The target, a Myb-like domain-containing protein from Bradyrhizobium: MSANRFKSWTETEERLLVALHESGMDHRLIAIQMRRTEAGIDNRLAVITKRAKRAESVSPASLDSPSPAVRG

The starting binder, an antibody Fv: VH: QVQLQQSGAELARPGASVKLSCKASGYTSTYQTMNWVKQRTGQGLEWIGEIFSSVGFAYYNEKFKGKATLTADKSSSTAYMQLSSLTSEDSAVYFCTRTRIVDLDENITIEYWGQGTLVTVSA VL: QAVVTQESALTTSPGETVTLTCRSSTGAITEDTDRNWVQEKPDHLFTGLIGGTNNRFPGVPARFSGSLIGDKAALTITGAQTEDEAIYFCALWYDLQYVFGGGTKLTVL

Computed backbone of the complex, before any changes:
Amino acid sequence: MSANRFKSWTETEERLLVALHESGMDHRLIAIQMRRTEAGIDNRLAVITKRAKRAESVSPASLDSPSPAVRG
Amino acid sequence: QVQLQQSGAELARPGASVKLSCKASGYTSTYQTMNWVKQRTGQGLEWIGEIFSSVGFAYYNEKFKGKATLTADKSSSTAYMQLSSLTSEDSAVYFCTRTRIVDLDENITIEYWGQGTLVTVSA
Amino acid sequence: QAVVTQESALTTSPGETVTLTCRSSTGAITEDTDRNWVQEKPDHLFTGLIGGTNNRFPGVPARFSGSLIGDKAALTITGAQTEDEAIYFCALWYDLQYVFGGGTKLTVL
Repeated sequence: MSANRFKSWTETEERLLVALHESGMDHRLIAIQMRRTEAGIDNRLAVITKRAKRAESVSPASLDSPSPAVRG
Repeated sequence: QVQLQQSGAELARPGASVKLSCKASGYTSTYQTMNWVKQRTGQGLEWIGEIFSSVGFAYYNEKFKGKATLTADKSSSTAYMQLSSLTSEDSAVYFCTRTRIVDLDENITIEYWGQGTLVTVSA
Repeated sequence: QAVVTQESALTTSPGETVTLTCRSSTGAITEDTDRNWVQEKPDHLFTGLIGGTNNRFPGVPARFSGSLIGDKAALTITGAQTEDEAIYFCALWYDLQYVFGGGTKLTVL
């Protein structure tokens, strides 16, 4: 599904993305593996990184929130 | 050519667990994953889940969450599927199948299949 | 939730052209739909034929081709042979899972 621009990212998808990124896989290959666009991969990693930086400056307050993906 | 060799038939009682294996041999690439598929007589094929062996990451068809657990041993090129809390509905032939990326062509395919493992659950 | 539908059975003769179809309950199958065709021969011998956007795998005879016909995916066998007698499954990828069709039993008489 290369044109899935309106589909949100699930927690499972973000965790897979981080795992593949941390393994050193090229982002184009990650996009192929996840059936997403390379731009989508890059944008989502930026979102995860920004979320992680915000969490470092402010303690996470609630277990009711979806867990953010681990920043790789 | 990749070959996938699955473990032998399993006979189990309700409530037990079984662990199936799938060993890859031959030419392989580092970017392949392993999928598992269930075939019950007269009910076609159901996709169970996929494991990325390189990072040990698995994800599942919602129907099989809690039933199936996928793991892999990268050093032996072997993928595993454990089926837990077995019932008669789990009696089926289970296949491993490997997806392949054909270069940079965006082709991810269900190309190579194992021979299947029969699981029989009976009281 | 998605249901993938195929003809349950088709009969053809050696040398004839036959087309198998695959339809999705969720909507039209388009060029953006990741789709696969798989052959099952007796004793659970599964072989991938075509994947992605109609790419034939190495070693698959050229008589097998994939296409879109209207809102369906299609597998065409041009010049069917007796060894093509098998069950053919369509598989579509949706939202981190494959959904298989019920399979088409092809008889070559």

The site was a largely hydrophobic helical surface with charged edges. Binder residues here carry H: or L: for the heavy or light chain, numbered sequentially along each, and target residues have no prefix. In CDR-H2, H:Phe52, H:Val55 and H:Phe57 covered a patch around Leu16, Ala19 and Leu20, while CDR-H3 lay over Ile32. The light chain held Arg35 with L:Asp34, L:Trp93 and L:Tyr98, and reached Lys7 with L:Asp95. Nobody measured binding: every structure and outcome below came from computational prediction.

The first variant combined H:F57Y and H:I101L, which together were predicted to disfavor binding. H:Phe57 had rested against Thr12, Arg15 and Leu16, whereas the tyrosine met Leu16 and Ala19 in a shifted pose, and H:Val55 slid from Leu20 to Ser23. Leucine at H:101 kept the contact with Ile32. The added hydroxyl may have unsettled CDR-H2, though either mutation could have been responsible.

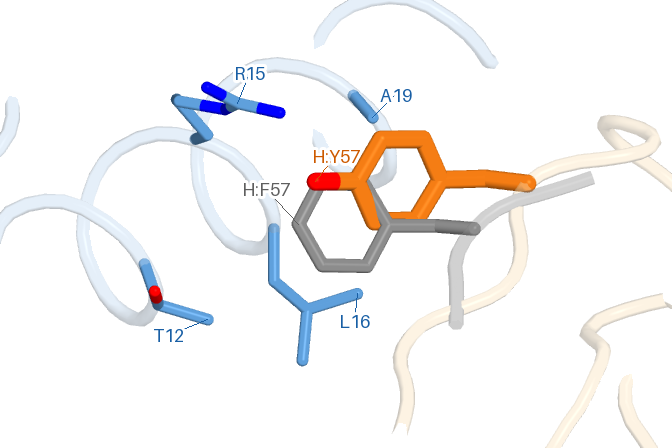
H:F57Y near Thr12, Arg15, Leu16 and Ala19, with the old side chain in gray, the new one in orange and target residues in blue. Throughout, dashed lines are the polar contacts of just the one model drawn; the description keeps to bonds found in a majority of the models.

The binder bearing H:F57H and L:Y98F was predicted to engage the target far less tightly than the baseline. The model could not place it reliably, so there were no new contacts to read. Histidine offers Leu16 a smaller, more polar ring, and phenylalanine lacks the hydroxyl with which L:Tyr98 could hydrogen-bond to Arg35.

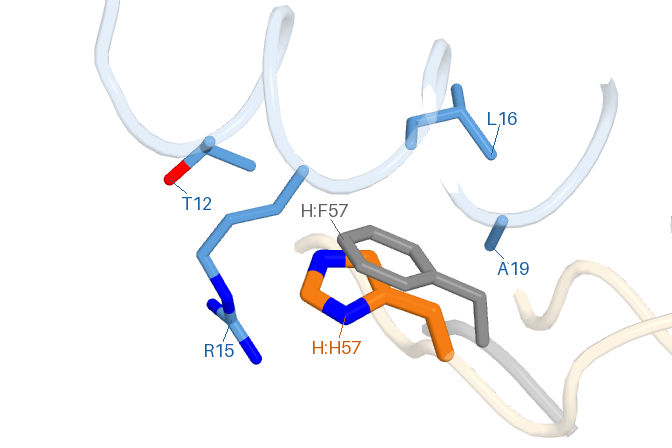
H:F57H laid onto the earlier design's pose, beside Thr12, Arg15, Leu16 and Ala19.

Introduced into the starting binder, L:D95T was a predicted improvement and became the baseline. The aspartate in CDR-L3 had formed a salt bridge with Lys7. Threonine gave that up, hydrogen-bonded to Asn4 and nestled against Glu13. With an acidic target residue so close, a small neutral side chain probably fitted better than another negative charge.

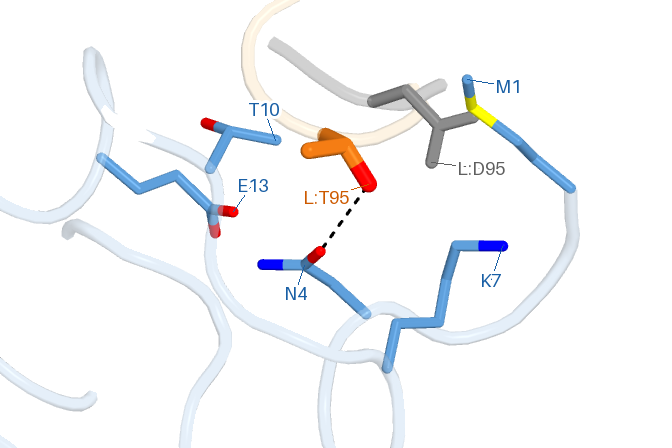
L:D95T with Met1, Asn4, Lys7, Thr10 and Glu13.

Taken together, H:F52L and L:Y98W appeared in the model to disfavor binding strongly. Leucine still reached Leu16, Leu20 and Gln33, as H:Phe52 had, but tryptophan lost the hydrogen bond to Arg35 and found no lasting partner. The backbone hydrogen bond from H:Tyr31 to Gln33 also went, as did CDR-L3 contacts with Thr12 and Glu13. The bulky indole may have disturbed its neighbors, or leucine may have filled its space less well.

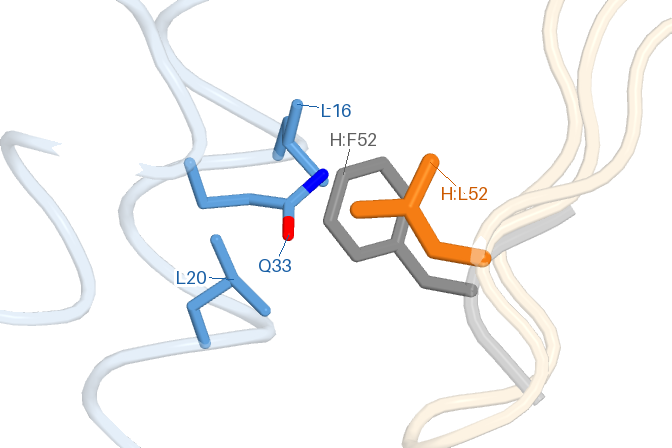
H:F52L with Leu16, Leu20 and Gln33.

With H:V55G and L:T95L, the binder was expected to hold the target much less tightly, and the model gave no dependable arrangement of the complex. Glycine removed the side chain that had covered Ala19 and Leu20, while leucine put a larger, nonpolar group where threonine had bonded to Asn4. Both were plausible liabilities.

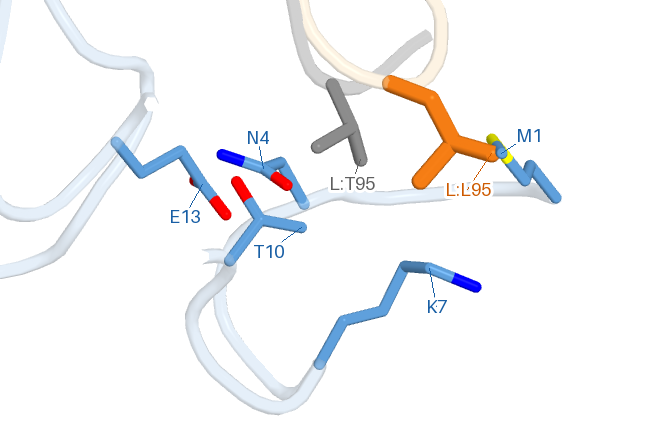
L:T95L laid onto the earlier design's pose, among Met1, Asn4, Lys7, Thr10 and Glu13.

The pair L:D32N and L:Y98Q was a computed gain for binding, and both were carried forward. In CDR-L1, L:Asp32 had formed a salt bridge with Arg5. The asparagine instead bonded to Arg5 backbone to backbone and lay against Phe6. Glutamine at L:98 made no consistent contact, giving up the hydrogen bond to Arg35.

As the pose shifted, the charges changed partners: L:Asp34 moved its salt bridge from Arg35 to Arg5, and H:Glu50 took over Arg35. Both arginines thus remained paired, while L:Thr33 gained a contact with Ala3. This reorganization may explain the gain, and it showed that the tyrosine's hydrogen bond was dispensable in this setting.

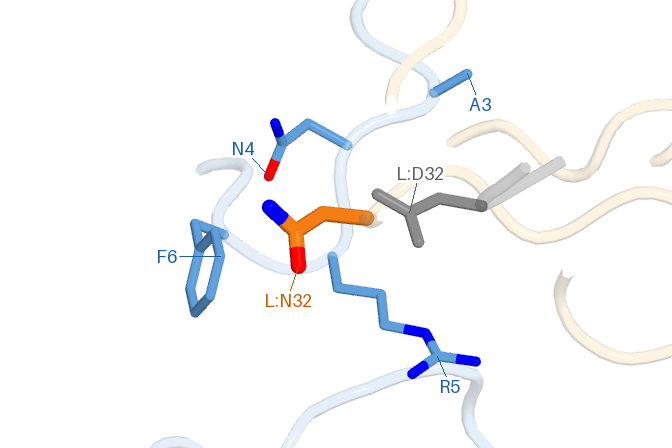
L:D32N with Ala3, Asn4, Arg5 and Phe6.

Taken on its own, H:L104F was predicted to be binding-neutral, and the baseline stayed. The CDR-H3 leucine had touched Asp26, Arg28 and Leu29, and phenylalanine exchanged Asp26 for Ile32. The position evidently had room for a ring, but the more hydrophobic set of partners brought no clear benefit.

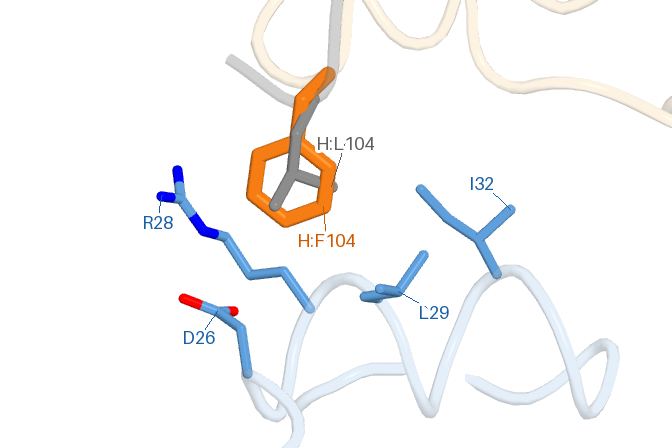
H:L104F with Asp26, Arg28, Leu29 and Ile32.

The binder bearing H:V55F was modelled as engaging the target far less tightly. Valine had fitted against Ala19 and Leu20, whereas phenylalanine lay on Leu20 and Ser23, with the binder in a different pose. A helix surface at an alanine lets a partner approach closely, and the large ring probably could not be accommodated at that distance.

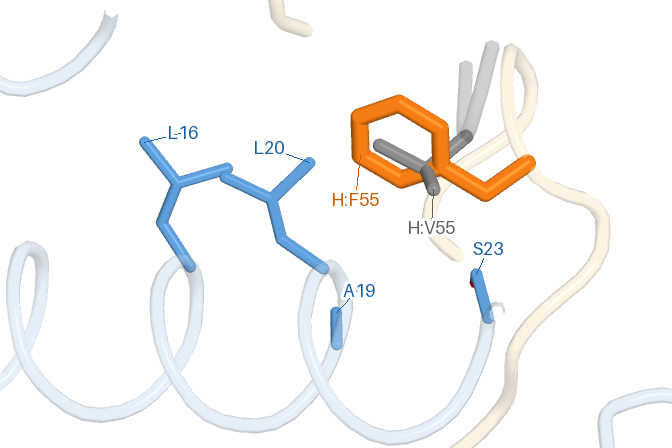
H:V55F with Leu16, Ala19, Leu20 and Ser23.

Introduced together, H:Y31D and L:T95V made a neutral change for predicted binding and were not kept. Aspartate in CDR-H1 lost the tyrosine's contacts with Met25 and Leu29 but preserved the hydrogen bond to Gln33, which used the binder's backbone. Valine, similar in shape to threonine, leaned on Lys7 just as threonine did in this baseline. Neither the ring nor the hydroxyl seemed essential here, although opposing effects could have cancelled.

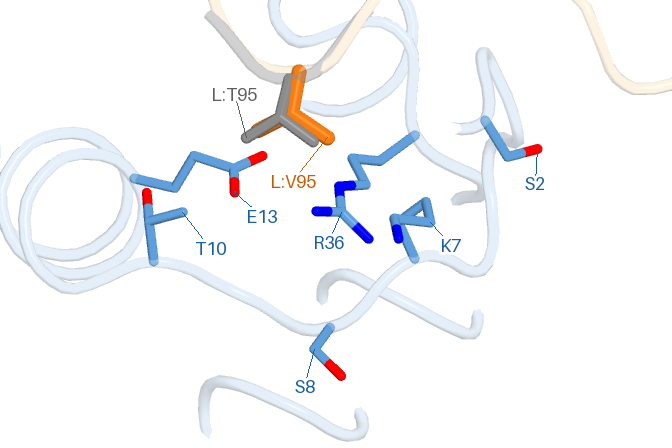
L:T95V with Ser2, Lys7, Ser8, Thr10, Glu13 and Arg36.

As a pair, H:Y59E and H:L104I were predicted to favor binding, and they became part of the baseline. H:59 remained peripheral, with tyrosine grazing Arg35 and glutamate grazing Thr12. Isoleucine left Asp26 and settled against Arg28, Leu29 and Ile32. Phenylalanine had reached those same residues without benefit, so that switch alone did not explain the result.

Farther away, L:Thr95 gained hydrogen bonds to Lys7 and Glu13, and L:Thr33 bonded to the backbone of Ala3, while a few contacts lapsed, including H:Phe52 with Leu20. The gain may have come from a better fit across the interface, and neither mutation could be credited alone.

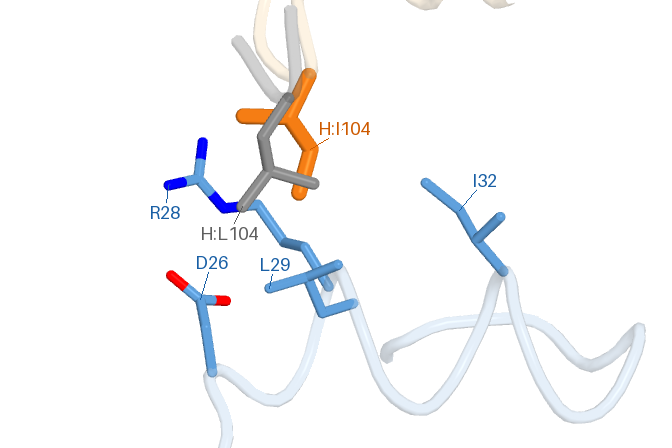
H:L104I with Asp26, Arg28, Leu29 and Ile32.

With H:T33H, the binder was expected to engage the target less tightly than the baseline. The CDR-H1 threonine had sat against Gln33, and histidine only brushed it. The larger ring probably could not occupy the space that suited a short, branched side chain.

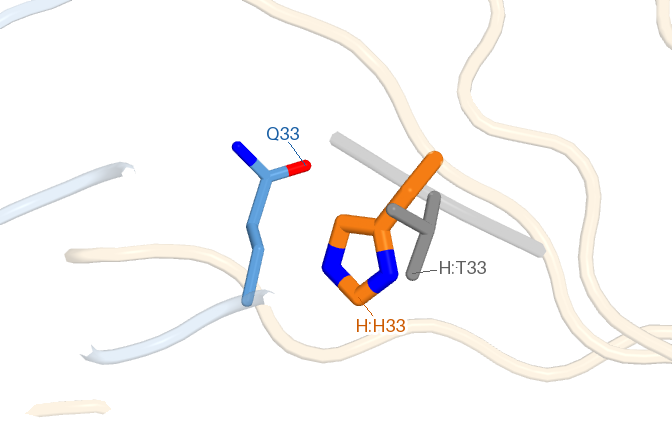
H:T33H beside Gln33.

The combination of H:V55H and H:E59R was a large predicted setback, with no trustworthy pose to inspect. Histidine brought a polar ring to the spot by Ala19 and Leu20 where phenylalanine had already fared badly. Arginine reversed the charge at H:59 against an arginine-rich target, which may have added to the cost.

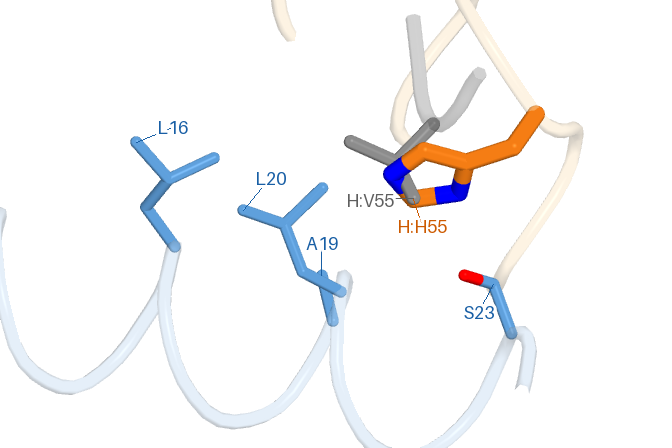
H:V55H with Leu16, Ala19, Leu20 and Ser23.

Together, H:E50Y and L:D34S appeared in the prediction to disfavor binding heavily. They removed the salt bridges to Arg35 and Arg5, respectively. Tyrosine only skimmed Leu16, and serine kept just a contact with Arg35. The pose shifted, and L:Asn32 let go of Arg5 and Phe6. Leaving both arginines without their acidic partners was the likely cause.

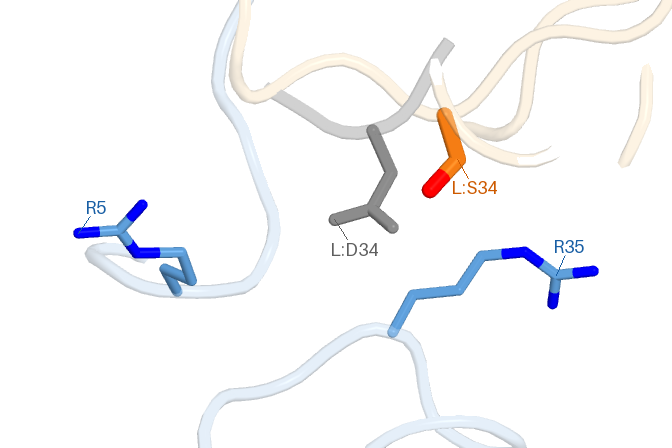
L:D34S with Arg5 and Arg35.

The binder bearing H:F52Y and L:D34A was predicted to bind less tightly than the baseline. Tyrosine retained the contacts with Leu16 and Gln33 and added hydrogen bonds to Arg35 and the Gln33 backbone. Alanine still touched Arg35 but could not pair with Arg5. The target's N-terminal segment traded its contacts with L:Asn32 and L:Thr33 for new backbone bonds to L:Thr26 and L:Ala28. The extra hydrogen bonds may simply have been worth less than the lost salt bridge.

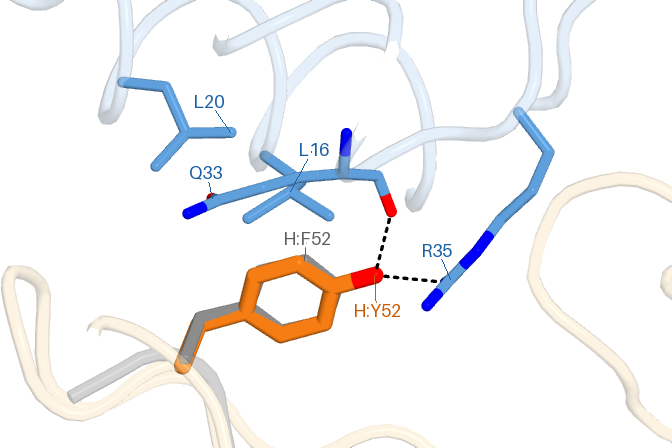
H:F52Y with Leu16, Leu20, Gln33 and Arg35.

Introduced into the baseline, L:T26I and L:T53V left predicted binding about the same and were not retained. Isoleucine stayed against Met1 but lost the threonine's hydrogen bond to its backbone. At L:53, in CDR-L2, valine was as marginal to Arg5 as threonine had been. A bond to the very end of a chain, which is often mobile, probably contributed little.

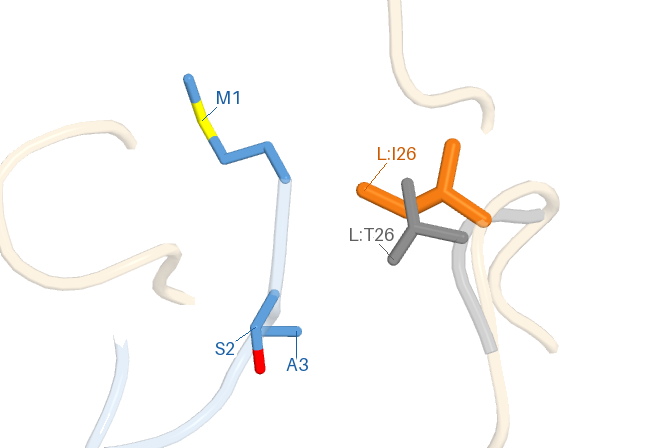
L:T26I with Met1, Ser2 and Ala3.

Taken together, H:T33N and L:W93G were computed to weaken binding sharply. Asparagine maintained the contact with Gln33, but glycine left almost nothing where the tryptophan had lain against Arg35. Hydrogen bonds from H:Tyr31, L:Asn32 and L:Thr33 disappeared too. An indole gives arginine a broad, electron-rich face to rest on, so its removal was the likelier cause, though it was not tested alone.

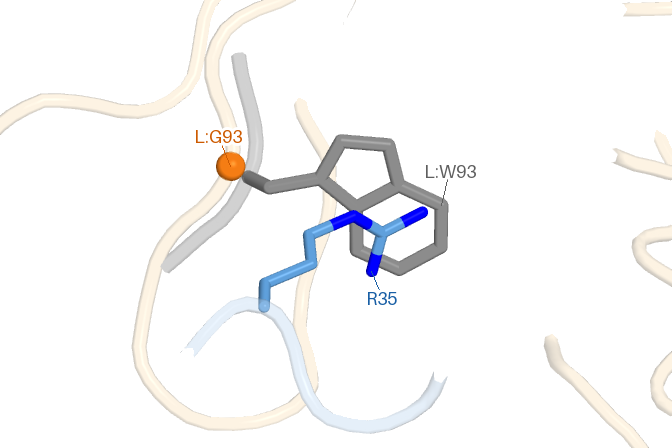
L:W93G beside Arg35.

With H:F57I and H:I104L, the binder was modelled as holding the target less tightly than the baseline. Isoleucine at H:57 kept Leu16 but no longer reached Thr12. The restored leucine at H:104 touched Asp26 and Arg28, losing Leu29 and Ile32, and the N-terminal segment again moved away from L:Asn32 and L:Thr33. Reduced hydrophobic coverage at either mutated position could have accounted for the decline.

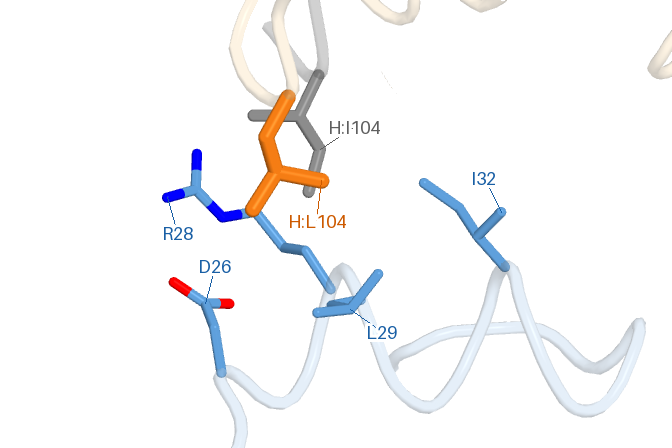
H:I104L with Asp26, Arg28, Leu29 and Ile32.

The best design overall carried H:Y59E, H:L104I, L:D32N, L:Y98Q and L:D95T. Its predicted binding was far better than that of the starting binder, and its interface was modelled with confidence.

Its sequence: VH: QVQLQQSGAELARPGASVKLSCKASGYTSTYQTMNWVKQRTGQGLEWIGEIFSSVGFAEYNEKFKGKATLTADKSSSTAYMQLSSLTSEDSAVYFCTRTRIVDIDENITIEYWGQGTLVTVSA VL: QAVVTQESALTTSPGETVTLTCRSSTGAITENTDRNWVQEKPDHLFTGLIGGTNNRFPGVPARFSGSLIGDKAALTITGAQTEDEAIYFCALWYTLQQVFGGGTKLTVL

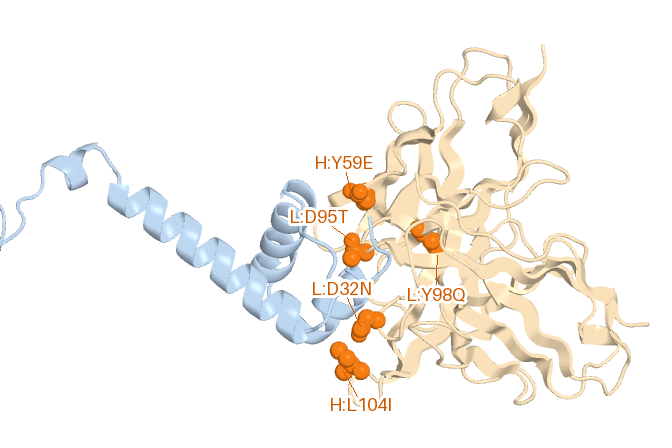
The whole final complex, with the target in pale blue, the binder in pale orange and the side chains that differ from the start as orange spheres.

For this target, the predictions favored closely fitted hydrophobic side chains over the helices: phenylalanines at H:52 and H:57 against Leu16, a compact valine at H:55 against Ala19 and Leu20, and isoleucines at H:101 and H:104 over Leu29 and Ile32. They also favored an acidic partner for each of the arginines held by H:Glu50 (Arg35), L:Asp34 (Arg5) and H:Asp105 (Arg28), with L:Trp93 supporting Arg35. A small, neutral, branched residue suited L:95 between Lys7 and Glu13, threonine suited H:33 beside Gln33, and L:Asn32, introduced together with L:Gln98, lay along the target's N-terminal backbone.

The clearest things to avoid, each predicted to hurt on its own, were phenylalanine at H:55, histidine at H:33 and aspartate at L:95. Variants that replaced either CDR-H2 phenylalanine, put glycine or histidine at H:55, or removed H:Glu50, L:Asp34 or L:Trp93 also fared worse, although each carried a second mutation. The predictions were more forgiving at H:31, L:26 and L:53.